Researcher: The target is the major tail protein from Blautia obeum, and the sequence here may be only one domain of it: MAFYGANTPVIAKYNVDTDTYSEGMVLAKLISTTVNPTYKEGSLAADDDSQSEYEKQFSYASVDAETDTVPIEAGKVMFGYQVGTGSGDDKDELTFGGDDQANYIGYGFVVRQKIHGAYSFVAIWLKKVLFTLSEESYTTAGDNIQFTGSKISGRATVTNKNKWKNQKTFGTQEEAIAYLKKKANITETESV
The starting binder is a 63-residue minibinder: SDEDEEAFRAALARAARRFGLPPDPKILRRYFDVDEDGDDIIFNAQVLNADGNTVTIVAIDPR

In silico complex, binder last:
Amino acid sequence: MAFYGANTPVIAKYNVDTDTYSEGMVLAKLISTTVNPTYKEGSLAADDDSQSEYEKQFSYASVDAETDTVPIEAGKVMFGYQVGTGSGDDKDELTFGGDDQANYIGYGFVVRQKIHGAYSFVAIWLKKVLFTLSEESYTTAGDNIQFTGSKISGRATVTNKNKWKNQKTFGTQEEAIAYLKKKANITETESV
Amino acid sequence: SDEDEEAFRAALARAARRFGLPPDPKILRRYFDVDEDGDDIIFNAQVLNADGNTVTIVAIDPR
Repeated sequence: MAFYGANTPVIAKYNVDTDTYSEGMVLAKLISTTVNPTYKEGSLAADDDSQSEYEKQFSYASVDAETDTVPIEAGKVMFGYQVGTGSGDDKDELTFGGDDQANYIGYGFVVRQKIHGAYSFVAIWLKKVLFTLSEESYTTAGDNIQFTGSKISGRATVTNKNKWKNQKTFGTQEEAIAYLKKKANITETESV
Repeated sequence: SDEDEEAFRAALARAARRFGLPPDPKILRRYFDVDEDGDDIIFNAQVLNADGNTVTIVAIDPR
């Protein structure tokens, strides 16, 4: 394909209490994404200790993603709305409740690099991301939600283990994607 | 080529604008390629934000 599948981001619902992922899936074709970290200077829990406690501490990262669409199931994973399962007029109807809560998710994508004349593929997994749905984020669409501008915004923070990002470099795109799917706990049918 | 470099710079500027970054950010690292049909630029870059922190951008952008 002219567009590499490595630009297809991976998401999974994150359970804060167990540090595990579920409902992993490919989000959609990625048009663009950015990860923009913010660090705070300041003390940690032992801030009266040594001068080493004045190092920059990761606070959060602003995460933006632009995709061609957001599939209904991906929106369900991220935003927690309900999808009608009946056979009547309520089939595939989206219901946004006042008690709906966005879910924390893992969010992964691949960065293609060229180092010393050789291609490499960096898998990036943001461990705990909260994307937000805005009134301007979507428009009416036939069978799918169409996000206006196809842009969703969120914030990456640390897990209970104080980790926010995993990163690993691979020689092939397929290896980088497989790494992300494993992080998302995606079970695939082998196609040999 | 100089034409591909110009197209990359334009694509990066558009991405920076979409994501609220400086309009001509300092580039620390970059990669780009033109897709098979020649219609799009596939790129990624590491640039500095206003606070001096490294931002990762990945994009597919029309040429």
Where on the target does this binder sit, and what holds it there?

Modeller: Mostly on the target's strand from I31 to Y39. The binder's third strand lies along it, with backbone hydrogen bonds from T56 to V35, V58 to T33 and I60 to I31. Around that core, the binder's N53 and N49 hydrogen-bond to the target's P37 backbone and N36. Its Y31 covers target R112, Q113, K114 and Y119, and N44 packs on V111 and bonds to the R112 backbone. From the binder's helix, R18 forms a salt bridge with target E66, and F19 packs on T34, D64 and K151. All of this, the poses as well as the effects of the edits, is a structural model's prediction: plausible, but not tested in any experiment.

Researcher: The first candidate is L21→A, in the loop after the helix. Would you be able to tell me whether it damages the interface?

Modeller: Yes, binding likely suffers, and the running best stays as the start. L21 only grazes target N36, and with alanine the model no longer settles on a reliable pose. Alanine offers less greasy surface, which may be part of it, but so light a contact doesn't fully explain the loss.

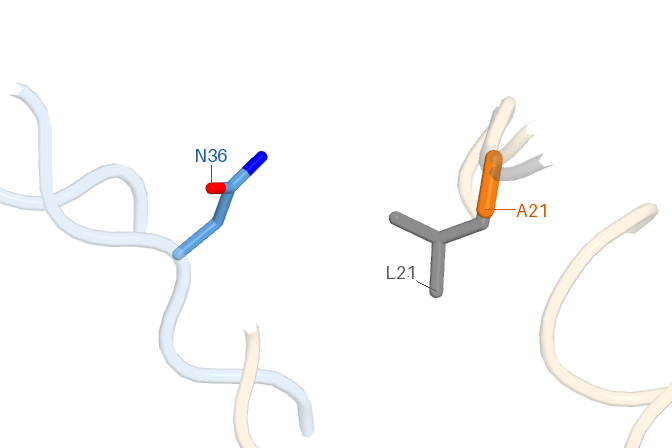
Close-up of L21→A, with the old side chain in gray, the new one in orange and target residue N36 in blue. Each close-up shows one of several predicted models, with close polar atoms joined by dashes; the discussion ignores those that don't recur across predictions.

Researcher: Next is a triple: D35→E, D40→E and V55→I. Does it leave binding unchanged?

Modeller: No, binding is predicted to go down, and by a lot, so none of the three is kept. Before the edits, D35 brushes target F3, D40 has no steady contact, and V55 packs on N36 from the third strand. Afterwards the pose is unreliable. The bulkier isoleucine may crowd the N36 contact, but the three edits arrive together and can't be separated here.

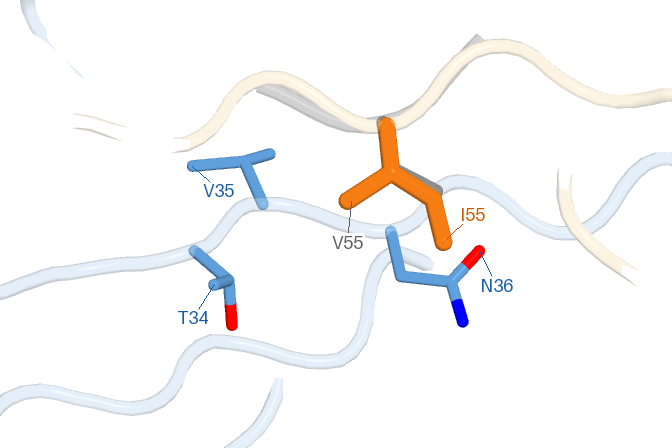
Close-up of V55→I, with target residues T34, V35 and N36.

Researcher: Explain whether the D35→I, N49→Y variant gains or loses affinity compared with the running best.

Modeller: It loses affinity, heavily, by the model's estimate, and the start remains the running best. N49 makes a hydrogen bond to target N36, while D35 lightly touches F3. Tyrosine is much larger than asparagine and probably can't replace that bond in the same space. How much isoleucine at 35 adds to the damage is unclear.

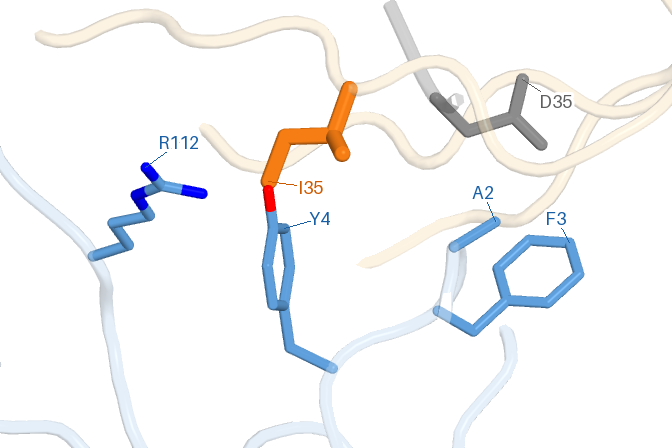
Close-up of D35→I, the variant laid onto the earlier design's pose, with target residues A2, F3, Y4 and R112.

Researcher: Now D35→G, E36→L and I57→V. Would you be able to tell me whether this candidate damages the interface?

Modeller: Yes, binding likely suffers badly, and the edits are dropped. I57 packs on target T34, whereas D35 and E36 only skim F3 and M1. The edits trim the side chain at 57 and remove two acidic groups from the loop. Either change could matter, and the prediction doesn't say which does.

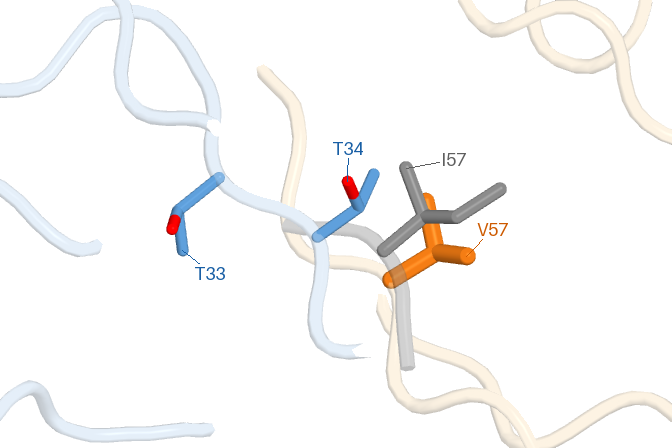
Close-up of I57→V, with target residues T33 and T34.

Researcher: Does the combination of N44→K, V58→S and A59→P leave binding unchanged?

Modeller: No, binding is expected to go down sharply, and the start is still the running best. All three positions touch the target: N44 at V111 and the R112 backbone, V58 at T33 and F109, A59 at S32. A likely factor is that serine gives up valine's greasy surface against F109. Lysine also brings positive charge close to R112, and proline fits poorly in a strand, so the blame stays shared.

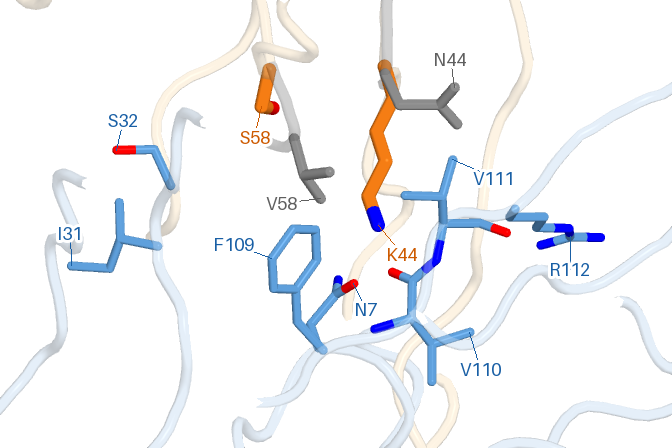
Close-up of V58→S and N44→K, the variant laid onto the earlier design's pose, with target residues N7, I31, S32, F109, V110, V111 and R112.

Researcher: Here is a single edit, D40→E, on the second strand. Does this variant gain or lose affinity against the running best?

Modeller: It gains affinity, according to the prediction, and becomes the new running best. D40 has no steady contact with the target. E40 packs on M1 and F3 and hydrogen-bonds to the backbone of A2 and F3. Glutamate keeps the negative charge on a longer side chain, which probably lets it reach the target's first residues. The same edit was in the failed triple with D35→E and V55→I, so it is unlikely to be what sank that one.

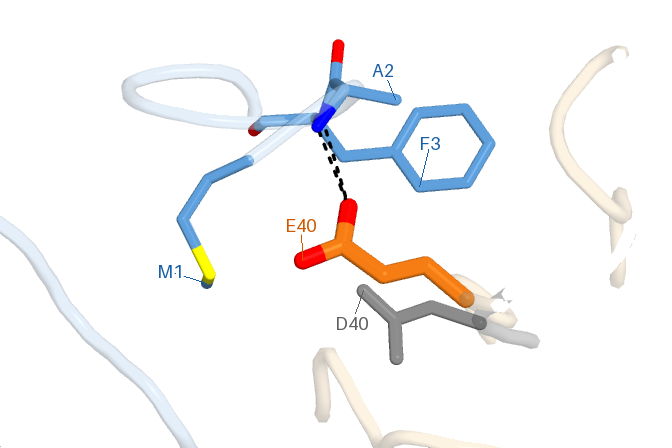
Close-up of D40→E, with target residues M1, A2 and F3.

Researcher: Building on that, I42→V, A59→G and I60→V. Do they damage the interface?

Modeller: Yes, binding likely suffers, and severely, so E40 alone is carried forward. I42 packs on target F3 and R112, and V42 has no steady contact there. G59 touches I31 and S32 only faintly. V60 keeps its backbone bond to I31 but packs on N7 instead of F3, and E40 loses its packing on M1 and F3. The smaller side chains probably cover F3 less well, though the three edits can't be told apart.

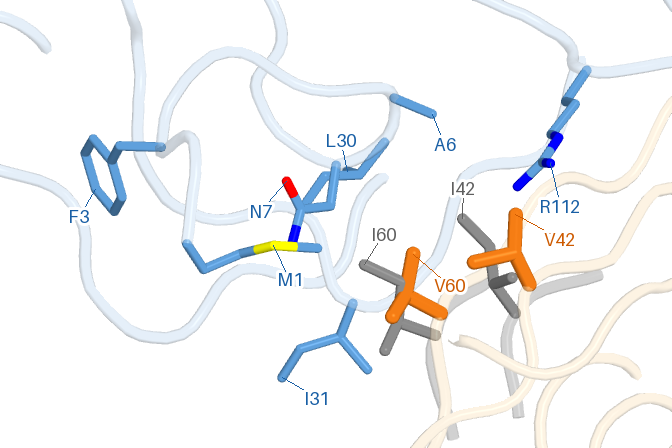
Close-up of I60→V and I42→V, with target residues M1, F3, A6, N7, L30, I31 and R112.

Researcher: Does adding A16→L, D35→E and A59→G leave binding unchanged?

Modeller: No, binding is predicted to go up, and all three edits join the running best. The contacts don't really explain it. L16 doesn't touch the target, E35 still packs on F3 but no longer on A2, and G59 makes only faint contacts. E40 even loses its packing on M1 and F3, while R18 now packs on E66. Since A59→G sits in a gaining candidate here, it need not be what hurt the previous one.

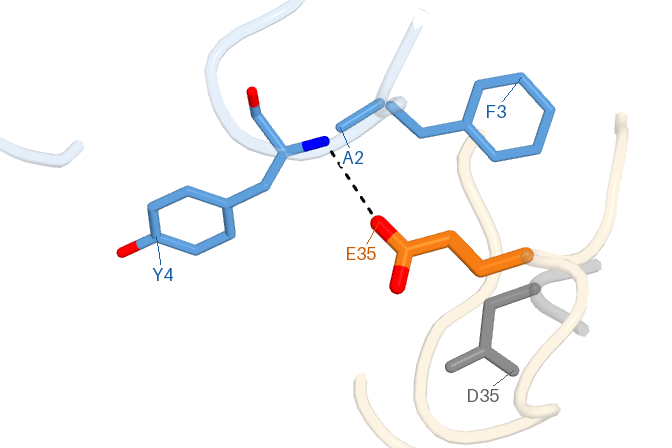
Close-up of D35→E, with target residues A2, F3 and Y4.

Researcher: Explain whether R18→P with D33→N gains or loses affinity.

Modeller: It loses a great deal of affinity in the model, and neither edit is kept. R18 packs on E66 and hydrogen-bonds to S150, both its side chain and its backbone. D33 packs on F3. Proline has no charge to offer E66 and tends to disrupt a helix, so it is a reasonable suspect, but the asparagine came with it.

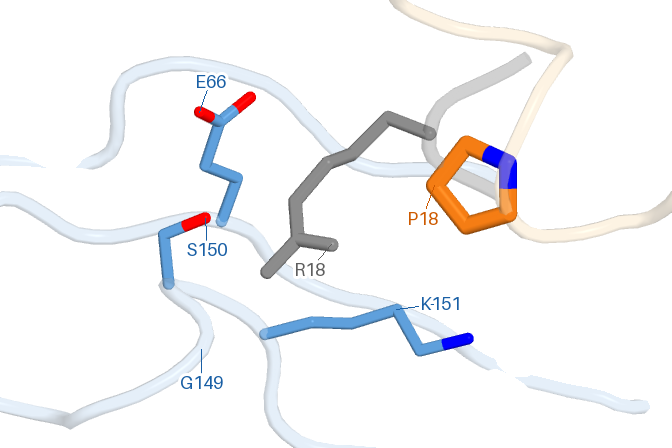
Close-up of R18→P, the variant laid onto the earlier design's pose, with target residues E66, G149, S150 and K151.

Researcher: What about R18→E, L21→A and V58→A together? Is the interface damaged?

Modeller: Yes, binding likely suffers greatly, and the running best is unchanged. Glutamate at 18 would put a negative charge opposite the negative E66, where the two should repel. Alanine at 58 also shrinks the packing on N7 and F109, and L21→A was already predicted to hurt alone. The shares can't be divided.

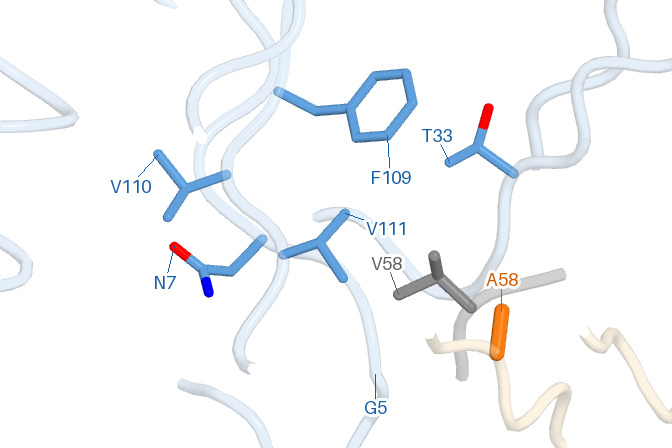
Close-up of V58→A, with target residues G5, N7, T33, F109, V110 and V111.

Researcher: The next candidate carries F19→H, D33→E and T54→I. Does binding stay the same?

Modeller: No, binding is expected to go up, and all three edits are carried forward. H19 keeps packing on T34, D64, A65 and K151 and adds a hydrogen bond to S32. E33 still packs on F3 and gains a salt bridge with R112. I54 brushes V35 and P37 just as T54 did. A polar ring beside threonines and serine, and a longer acid near an arginine, both make sense, but the gain belongs to the trio.

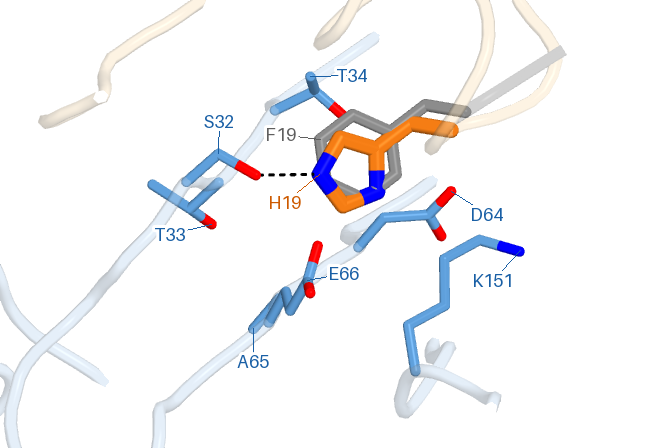
Close-up of F19→H, with target residues S32, T33, T34, D64, A65, E66 and K151.

Researcher: Then A15→T and Q46→E. Does this variant gain or lose affinity?

Modeller: It gains affinity, the model suggests, and both edits enter the running best. T15 only grazes S32, and E46 doesn't touch the target. The larger change is at H19, which now also packs on S32 and T33 and hydrogen-bonds to T34, while E40 gives up a salt bridge with K29. Why these two edits would settle H19 isn't clear from the contacts.

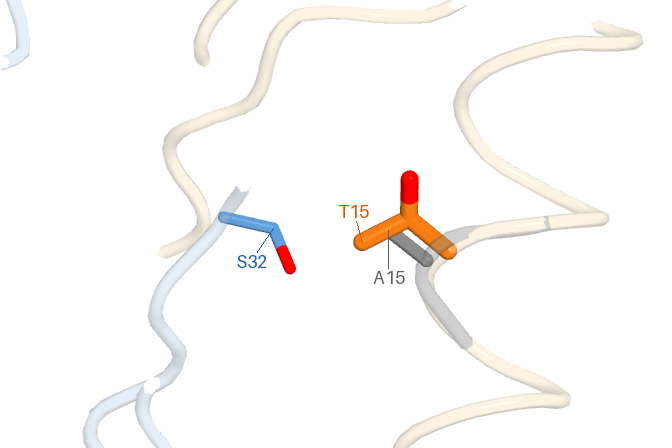
Close-up of A15→T, with target residue S32.

Researcher: Would K26→P together with I42→V damage the interface?

Modeller: Yes, binding likely suffers badly, and both edits are left out. K26 has no steady contact before or after. V42 packs on G5 rather than F3, and H19 loses its packing on S32 and T33 and its bond to T34. Valine is smaller than isoleucine and probably fills the space by F3 less well, though the proline may contribute.

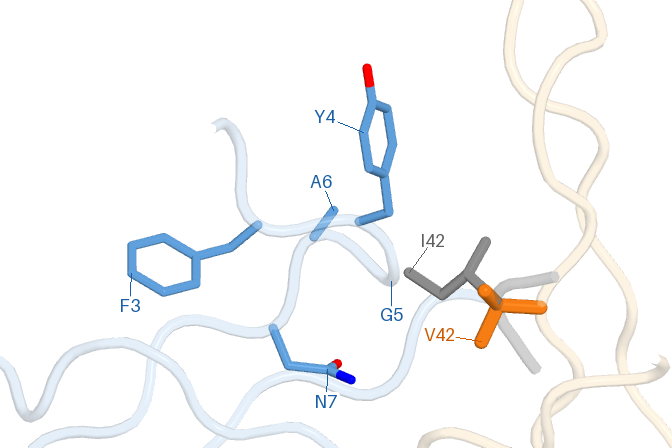
Close-up of I42→V, with target residues F3, Y4, G5, A6 and N7.

Researcher: Does E35→D with I60→L leave binding unchanged?

Modeller: No, binding is predicted to go down by a wide margin, and the running best stands. L60 loses the backbone bond to I31, D35 no longer touches F3, and H19 loses the same contacts as in the previous candidate. Leucine, branched further from the backbone than isoleucine, is generally less at home in a strand, which may be why that pairing fails.

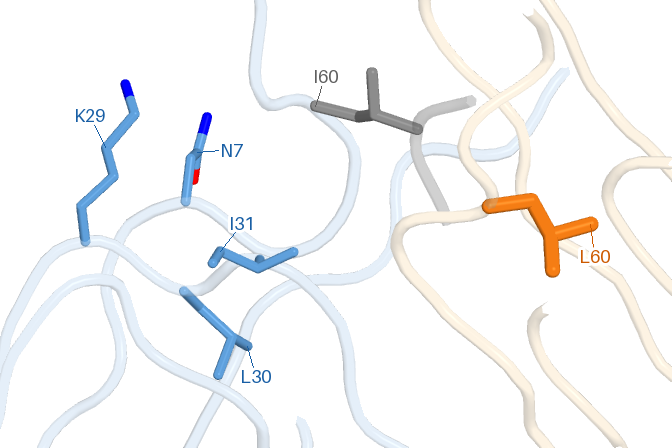
Close-up of I60→L, with target residues N7, K29, L30 and I31.

Researcher: And I60→V alone: does it gain or lose affinity compared with the running best?

Modeller: Neither; affinity is predicted to hold, so the running best keeps I60. The backbone bond to I31 is there with either residue. Valine, like isoleucine, is branched next to the backbone and suits a strand, which probably explains the tolerance.

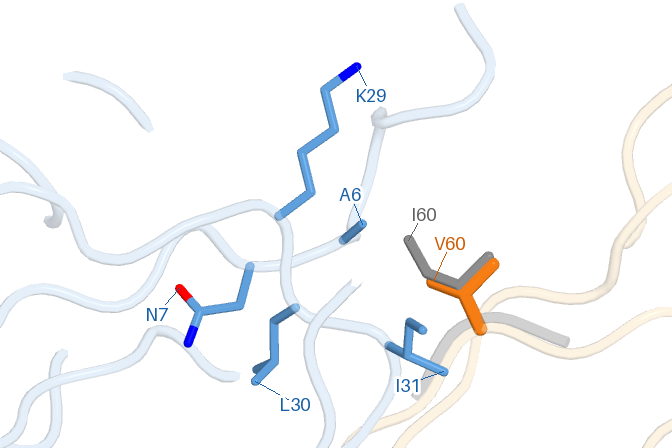
Close-up of I60→V, with target residues A6, N7, K29, L30 and I31.

Researcher: Which design is the overall best, then?

Modeller: The one with A15→T, A16→L, F19→H, D33→E, D35→E, D40→E, Q46→E, T54→I and A59→G. It is predicted to bind far better than the start, with a confident pose: SDEDEEAFRAALARTLRRHGLPPDPKILRRYFEVEEDGDEIIFNAEVLNADGNIVTIVGIDPR

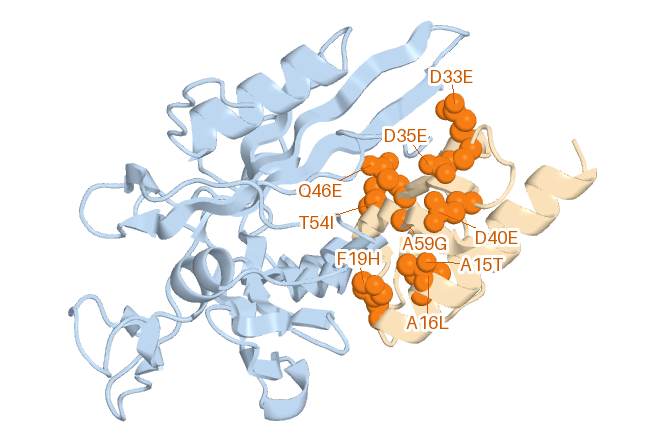
The whole final complex, with the target in pale blue, the binder in pale orange and the side chains that differ from the start as orange spheres.

Researcher: What does this target want from a binder?

Modeller: The predictions favor a strand that pairs with the target's I31, T33 and V35 through its backbone, as 60, 58 and 56 do here. Position 60 accepts isoleucine or valine, while leucine appears only in a failed pair. Position 58 seems to need a greasy side chain against F109, since serine and alanine both sit in candidates that fall far. Isoleucine at 42 looks worth keeping near F3, as valine fails there twice, each time in company.

At the edges, charge and polarity matter. Position 18 favors a positive side chain facing E66, and proline and glutamate both appear in large losses. Near the target's first residues, glutamate at 40 is the clearest gain, because it was tested alone. Glutamate at 33, close to R112, and histidine at 19, among S32, T33 and T34, look favorable but came in together. Leucine at 21 is better kept than cut to alanine.

The asparagines at 44, 49 and 53 hold polar contacts worth preserving. Larger replacements at 44 and 49 were tried only in failing combinations, and 53 was never changed. What to avoid, then, is trimming the greasy contacts, placing negative charge opposite E66, or putting proline into the helix or the pairing strand.